The starting design is a 120-residue nanobody that sits against a helix of a rosid diacylglycerol O-acyltransferase and reaches its CDR3 loop into the hydrophobic patch alongside. All structures and binding outcomes here are computed predictions, and none comes from an experiment.

Target: MGVKADVRKESGDEPLSPMARLFHQPDSNIFIIVMIGLTTKIDSQVIKASLVRTLLRHPRFSSLQVVDETVEGGMKWVPTGVDLDNHVIVPKLEPNNIIDSTTDKIVEDYISNLSKSTIEMSIPMWDLHLLNIKTSYAEAVGVFRLHHSLGNGTSLMSLLLAWYS

Starting nanobody: QVQLQESGGGLVQAGGSLRLSCAASGSIFDIDLMGWYRQAPGKQRELLASITSVGSTNYADSVKDRFTISRDNAKNTVYLQINSLKPEDTAVYYCNSKRYFFLFPGAEYWGQGTQVTVSS

A model of the two together, with the target as the first chain:
């Protein structure tokens, strides 16, 4: 019979840092939203392929955050398979009969509604919304949302730089 | 850098078939999208088929019932099976690769092309 210590030594089940646990408290339960303007329309199948090579190489984006009942207030990262159909969202955005820059407002309203919602802890706590609608500033808009426990501004920049190379 | 080498072109009679190959330097898992294009004299280069690093495929309507794209990870090679060939399929066929940086289009590379000539 394997003990928990042996499982932890051989698996990716590591405790959340104290800072990461803080972001699960009610007053600090924050999602980061990054809006990305693109010069071309987005093919979701191509983006899913790119995410396998890039984002999913980072363990936090392919792990669950699970309560550790052996430690009061404890949480741990548990590696999981990622179903990208649950993470790459391609919403159907239908322009109303409103003309001109109404597409900018459609995007703004989408992001505003997204900022009021959460991601279930039953999947890795991030998603990517591909808004294939031309705006005044972009041919398409990517909206990357992640729970703050997965990273901050500095760690996101480091991640992007690693993918560039 | 990615280097692409096409092969398998040639002269074929109408109704015939060819299998084009595109060998890539390095692992094709590092290339997010591989595609086949063709260009006939005096015409614009057109996309025929593409395949992602995870196997999802896409086809131009003009060829979707006659052409099949596939990949062989062990050989770092992408294939285009071209069936029921017609004289209007005569063109230079090019392999293309694209790599993405997260959501952003990155490097794009082209092969030198392989000639397909279909005689009646």
């Amino acid at each position: 019979m394997g003990v928990k210590a042996d499982v932890r030594k051989e698996s990716g089940d590591e405790p959340l840092s104290p800072m990461a646990r803080l972001f699960h408290q009610p007053d600090s339960n924050i999602f980061i939203i990054v809006m990305i303007g693109l010069t071309t329309k987005i093919d979701s199948q191509v983006i899913k392929a790119s995410l396998v090579r890039t984002l999913l190489r980072h363990p936090r984006f392919s792990s669950l955050q699970v309560v550790d009942e052996t430690v009061e207030g404890g949480m741990k990262w548990v590696p999981t398979g990622v179903d990208l159909d649950n993470h790459v969202i391609v919403p159907k955005l239908e322009p109303n009969n409103i003309i001109d820059s109404t597409t900018d407002k459609i995007v703004e309203d989408y992001i505003s509604n997204l900022s009021k919602s959460t991601i279930e802890m039953s999947i890795p706590m991030w998603d990517l919304h591909l808004l294939n609608i031309k705006t005044s500033y972009a041919e398409a808009v990517g909206v990357f949302r992640l729970h703050h426990s997965l990273g901050n501004g500095t760690s996101l920049m480091s991640l992007l730089l690693a993918w560039y190379s | 850098q990615v280097q692409l080498q096409e092969s398998g072109g040639g002269l074929v009679q109408a109704g015939g078939s060819l299998r084009l190959s595109c060998a890539a330097s390095g692992s094709i898992f590092d290339i997010d999208l591989m595609g086949w294009y063709r260009q006939a004299p005096g015409k614009q280069r057109e996309l025929l088929a593409s395949i992602t690093s995870v196997g999802s495929t896409n086809y131009a309507d003009s060829v979707k019932d006659r052409f099949t794209i596939s990949r062989d990870n062990a050989k770092n090679t992408v294939y285009l099976q071209i069936n029921s060939l017609k004289p209007e399929d005569t063109a230079v066929y090019y392999c293309n690769s694209k790599r993405y940086f997260f959501l952003f289009p990155g490097a794009e590379y082209w092969g030198q092309g392989t000639q397909v000539t279909v005689s009646s």

Residues are numbered sequentially along each chain, without an antibody scheme. The binder's Asp32 forms a salt bridge with target Arg53, and CDR2 rests on target Gln45 and Val46. In CDR3, Phe101, Phe102, Leu103 and Phe104 meet a target surface that includes Ile36, Leu38, Leu51 and Leu160.

Problem: Binder Gly106, in CDR3, has no lasting contact with the target. What does Gly106Lys do?

Solution: Computed binding goes up, and the mutation is kept. Lys106 lies against target Tyr164, while binder Thr52 and Phe102 pick up target Gln45 and Leu128, respectively. The gain may owe as much to these shifts as to the lysine itself.

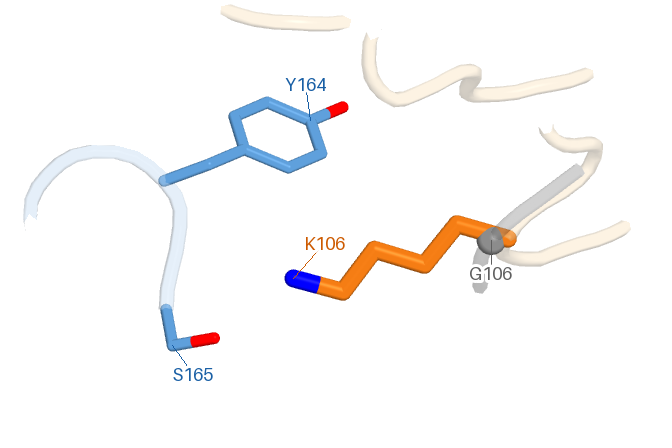
Gly106Lys near target Tyr164 and Ser165, with the old side chain gray, the new one orange and target residues blue. Throughout, dashed lines are the polar contacts of just the one model drawn; only those that persist from model to model count as bonds in the text.

Problem: Binder Phe102 nestles among target Ile36, Leu51, Leu128 and Phe144, with a backbone hydrogen bond to Ser50. How does Phe102Ile fare?

Solution: Computed binding goes down sharply, so phenylalanine stays. No reliable pose emerges. In this version of the binder, the smaller side chain may leave the loop poorly anchored.

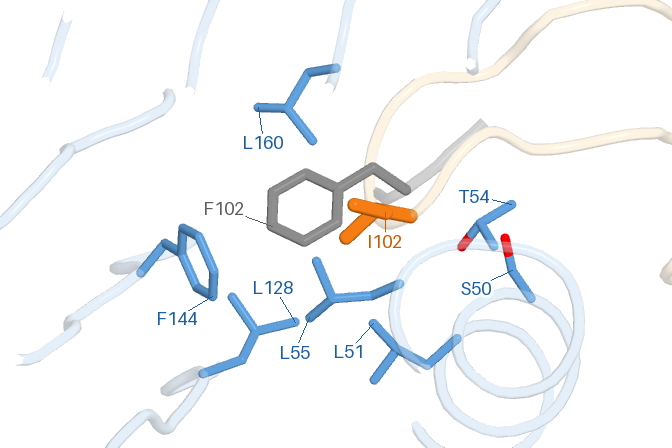
Phe102Ile among target Leu51, Leu128 and Phe144.

Problem: Binder Leu103 touches target Ile36, Leu38, Ile47 and Leu128. What follows from Leu103Glu?

Solution: A large drop in computed binding rules it out. The variant cannot be placed with confidence, probably because burying a charge among hydrocarbon side chains is costly.

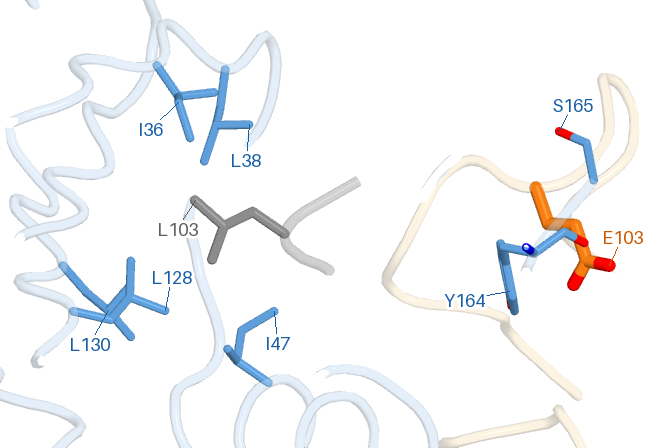
Leu103Glu, overlaid on the earlier pose, near target Ile36, Leu38, Ile47 and Leu128.

Problem: Back at binder Phe102, beside target Ile36, Leu51, Leu128 and Phe144, what about Phe102Trp?

Solution: Computed binding goes far down, and the mutation is dropped. Tryptophan keeps target Ser50, Leu51 and Phe144 but trades Ile36 and Leu128 for Thr54, Leu55, Leu156 and Leu160. Binder Thr52 also loses target Val46, suggesting that the bulkier ring shifts the nanobody.

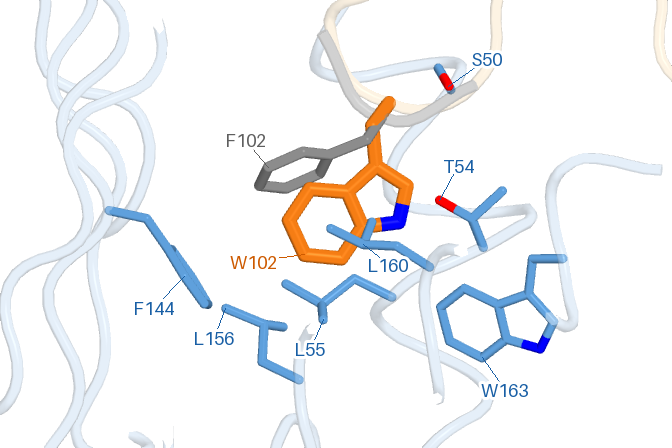
Phe102Trp with target Thr54, Leu55, Phe144 and Leu156.

Problem: Binder Asp32 pairs with target Arg53, and binder Ser56 hydrogen-bonds to target Gln45. Binder Tyr100 covers target Val46 and Ile47. What happens with Asp32Glu, Ser56Gln and Tyr100Met together?

Solution: Computed binding falls steeply, and none is kept. Longer polar side chains could misalign their bonds, and methionine lacks tyrosine's flat face, but no dependable pose shows which matters.

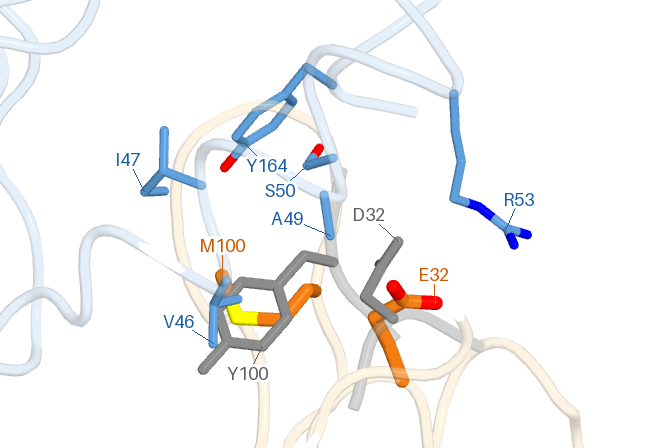
Tyr100Met and Asp32Glu near target Val46, Ile47, Ser50 and Arg53.

Problem: Binder Val54 touches target Ala49. The binder's Phe101 meets target Leu160, Leu161 and Tyr164, and its Lys106 shares that tyrosine. How do Val54Phe, Phe101Val and Lys106Met combine?

Solution: Computed binding goes down, and the set is discarded. Phe54 adds target Gln45, which loses its hydrogen bond to binder Ser56. Met106 keeps target Tyr164, as does Val101, which loses both leucines. That lost packing is a plausible cause, though it is not isolated.

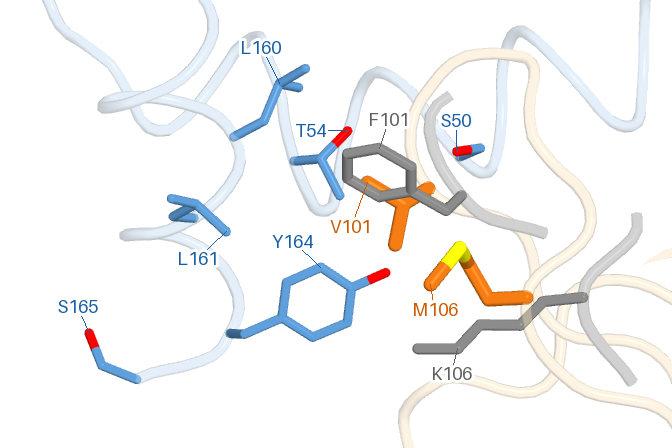
Phe101Val and Lys106Met beside target Leu160, Leu161 and Tyr164.

Problem: Binder Val54 contacts only target Ala49. What does Val54Leu do alone?

Solution: Computed binding goes up, making this the best design so far. Leucine spans target Lys48, Ala49 and Val52. Its longer reach along the helix seems to outweigh losing the hydrogen bond from binder Ser56 and the contact between binder Phe102 and target Leu128.

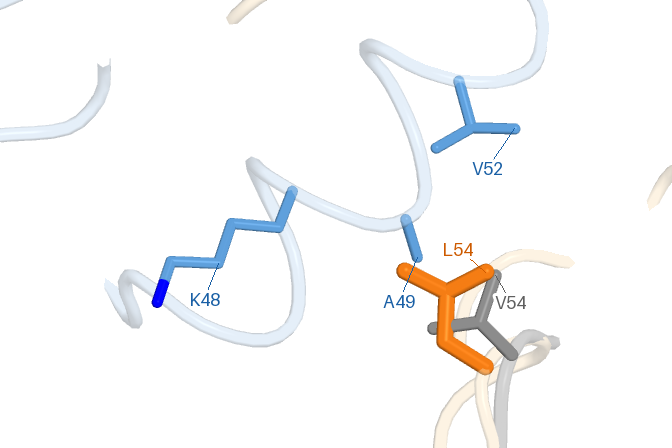
Val54Leu with target Lys48, Ala49 and Val52.

Problem: Binder Phe29 and Pro105 graze target Arg53 and Thr40, respectively. Binder Tyr100 covers target Val46 and Ile47 and bonds through its backbone to Arg53. What comes of Phe29Tyr, Tyr100Pro and Pro105Val?

Solution: Computed binding drops heavily, and all are set aside. There is no trustworthy pose. Adding one proline and removing another could reshape CDR3, but blame cannot be assigned.

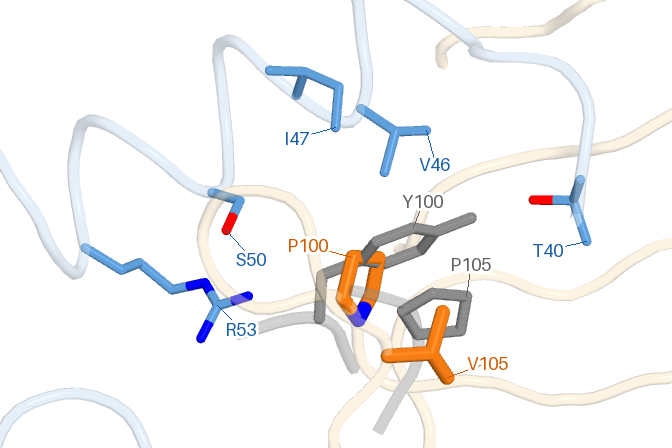
Tyr100Pro and Pro105Val near target Thr40, Val46, Ile47 and Arg53.

Problem: Binder Leu33 leans on target Val46. What is the effect of Leu33Glu?

Solution: Computed binding holds about level, and leucine stays. Glutamate still touches target Val46, although it approaches the like charge of Asp43. The site may be exposed enough for water to soften the repulsion.

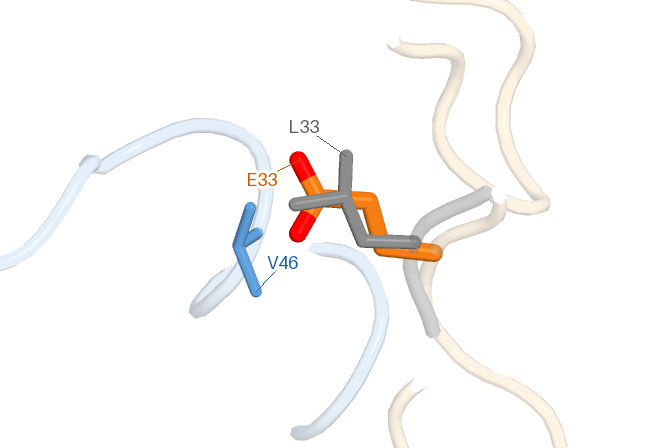
Leu33Glu beside target Val46.

Problem: With binder Tyr100 lying over target Val46 and Ile47, how does Tyr100Val turn out?

Solution: Computed binding goes down a long way, so tyrosine remains. No convincing pose is found. A short, branched side chain probably cannot replace the ring's broad packing or its support for the loop.

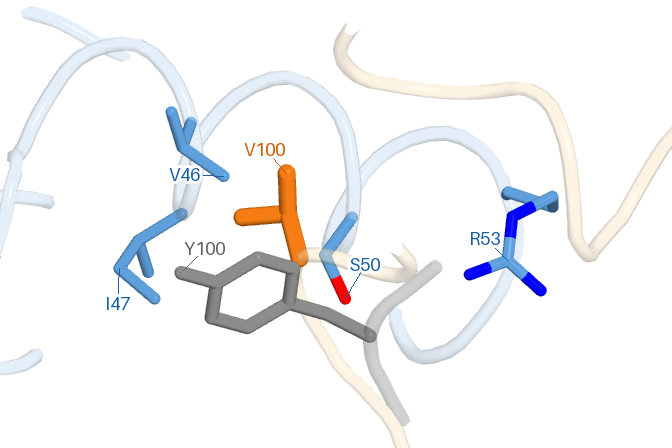
Tyr100Val, overlaid on the earlier pose, near target Val46, Ile47, Ser50 and Arg53.

Problem: Binder Pro105 only brushes target Thr40. What does Pro105Leu bring?

Solution: Computed binding is essentially unchanged, and proline is retained. Leucine finds no steady partner, which suggests a peripheral position. Binder Leu54 loses target Lys48 and binder Tyr100 loses target Ile47, at no apparent cost.

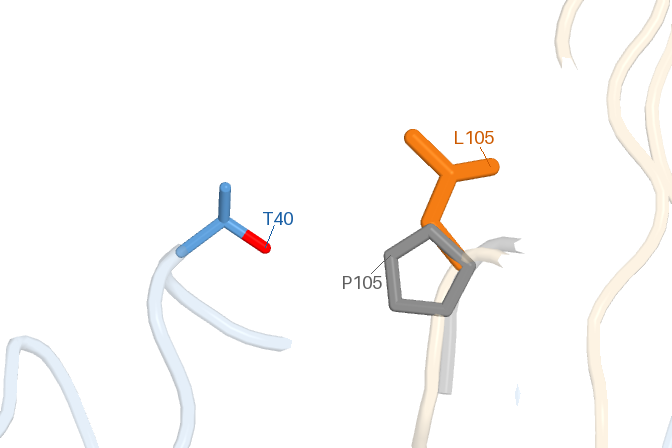
Pro105Leu near target Thr40.

Problem: Binder Lys106 now rests on target Tyr164 and hydrogen-bonds to its backbone. What happens with Lys106Ala?

Solution: Computed binding stays about the same, and lysine carries on. Alanine loses those contacts while binder Arg99 gains packing against target Arg53. The lysine's own contacts therefore look dispensable here.

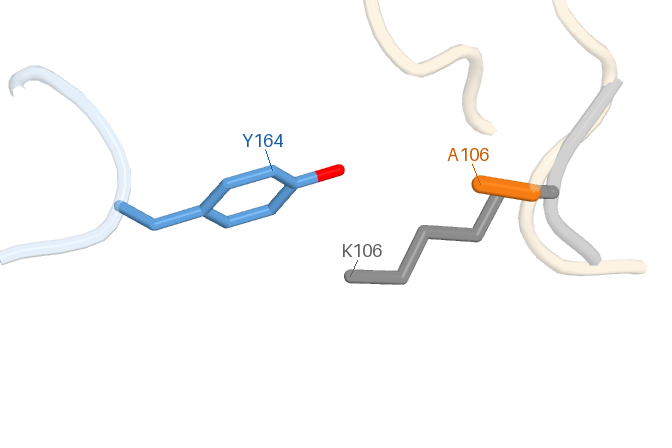
Lys106Ala beside target Tyr164.

Problem: Binder Ser56 sits against target Gln45. How does Ser56Ala compare?

Solution: Computed binding hardly moves, so serine stays. Alanine makes the same contact, and the hydroxyl, no longer hydrogen-bonded to the target, probably adds little.

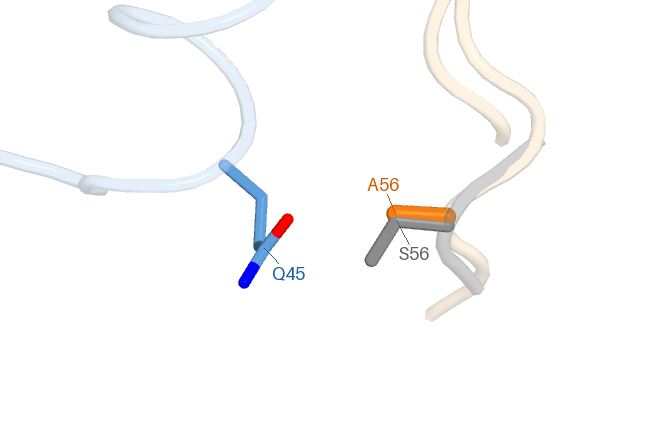
Ser56Ala beside target Gln45.

Problem: Binder Leu33 touches target Val46, binder Thr57 has no steady partner, and binder Phe102 meets target Ile36, Leu51 and Phe144. What do Leu33Phe, Thr57Phe and Phe102Ile do together?

Solution: Computed binding goes up, and all three enter the best design so far. Phe33 keeps target Val46, and Phe57 makes no lasting contact. Ile102 lies against target Leu51 and Leu55, preserving the backbone bond to Ser50. Binder Phe101 gains target Thr54, binder Phe104 loses target Leu38, and binder Arg99 no longer crowds the like charge of target Arg53.

Phe102Ile alone is very damaging in the earlier trial, so its effect appears to depend on its surroundings, which now include binder Leu54 too. No single mutation can take the credit.

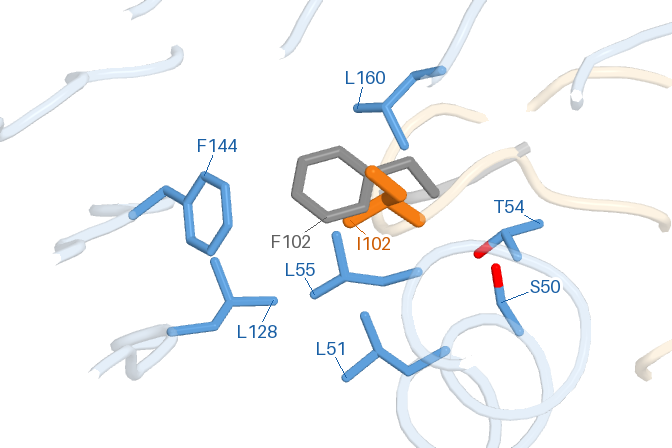
Phe102Ile among target Ser50, Leu51, Leu55 and Phe144.

Problem: Binder Lys106 still lies on target Tyr164. What does Lys106Met change?

Solution: Computed binding is much the same, and lysine stays. Methionine touches the same ring, implying that the positive charge is not essential.

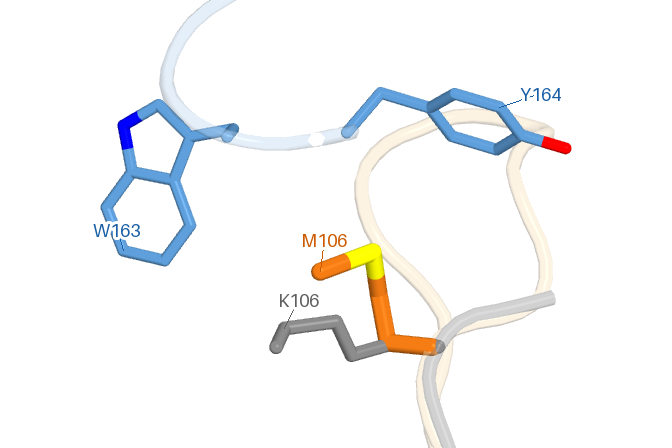
Lys106Met near target Trp163 and Tyr164.

Problem: Binder Ser53 skims target Ala49, and binder Leu54 spans target Lys48, Ala49 and Val52. Binder Leu103 sits among target Ile36, Leu38, Ile47 and Leu128. What results from Ser53Leu, Leu54Pro and Leu103Tyr?

Solution: Computed binding plunges, and the set is rejected. With the pose uncertain, reasons are tentative: proline may distort CDR2, or tyrosine may be too large and polar for its pocket.

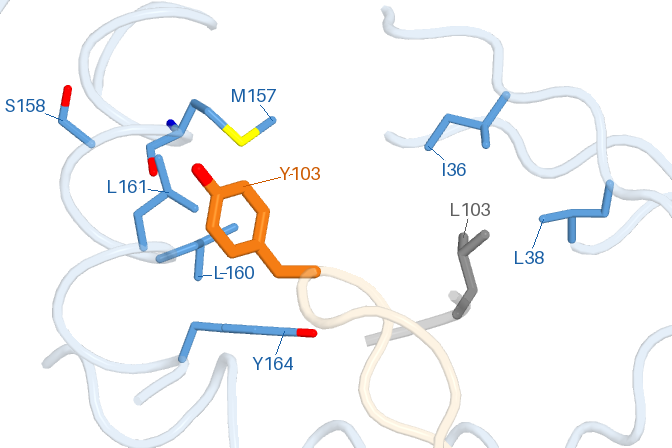
Leu103Tyr, overlaid on the earlier pose, near target Ile36, Leu38, Leu160 and Leu161.

Problem: Binder Leu54 covers target Lys48, Ala49 and Val52. The binder's Ile102 meets target Ser50, Leu51 and Leu55, and its Lys106 touches target Tyr164. How do Leu54Ile, Ile102Leu and Lys106Gly fare?

Solution: Computed binding goes down, so none is adopted. Ile54 keeps the same partners and Gly106 has none, while Leu102 moves to target Phe144, Leu160 and Trp163, losing the Ser50 bond. Binder Tyr100 and Phe101 lose target Ile47 and Thr54, respectively, and binder Arg99 again nears target Arg53. The mutations together seem to reseat CDR3 less favorably.

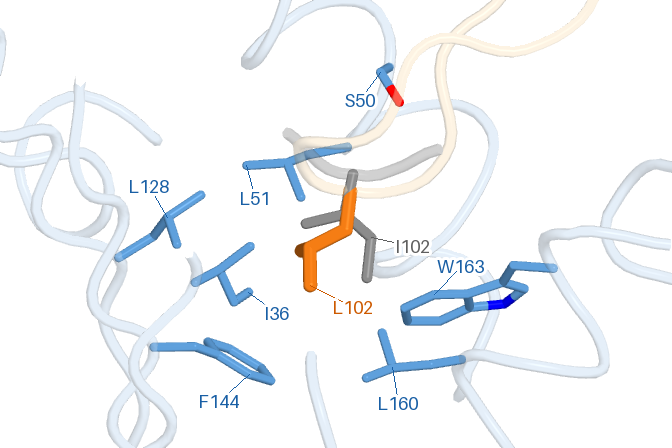
Ile102Leu among target Ser50, Phe144, Leu160 and Trp163.

The best design overall carries Leu33Phe, Val54Leu, Thr57Phe, Phe102Ile and Gly106Lys. Its computed binding is far above that of the start, and its interface is confidently predicted.

Final nanobody: QVQLQESGGGLVQAGGSLRLSCAASGSIFDIDFMGWYRQAPGKQRELLASITSLGSFNYADSVKDRFTISRDNAKNTVYLQINSLKPEDTAVYYCNSKRYFILFPKAEYWGQGTQVTVSS

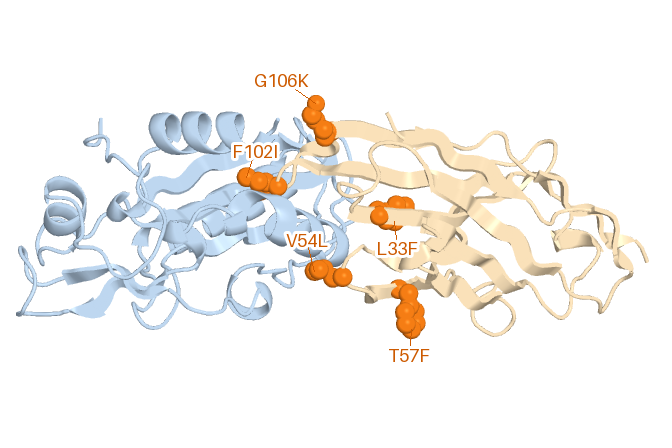
The final complex, with the target pale blue, the binder pale orange and side chains that differ from the start as orange spheres.

For this target, the predictions favor a closely fitted hydrophobic CDR3. That means binder Tyr100 over target Val46 and Ile47, binder Leu103 in its nonpolar pocket, and probably a ring at binder 101 against target Leu160 and Tyr164. Binder position 102 suits phenylalanine or, in the final combination, isoleucine, with its backbone bonded to target Ser50. Along the helix, the favored design has binder Leu54 reaching target Val52 and binder Asp32 paired with target Arg53.

Binder positions 33, 56 and 105 are more forgiving, as is 106, although lysine beats glycine there. The predictions argue against a charge at binder 103, tryptophan at 102 and replacing Tyr100, and they suggest caution with new prolines in the contact loops.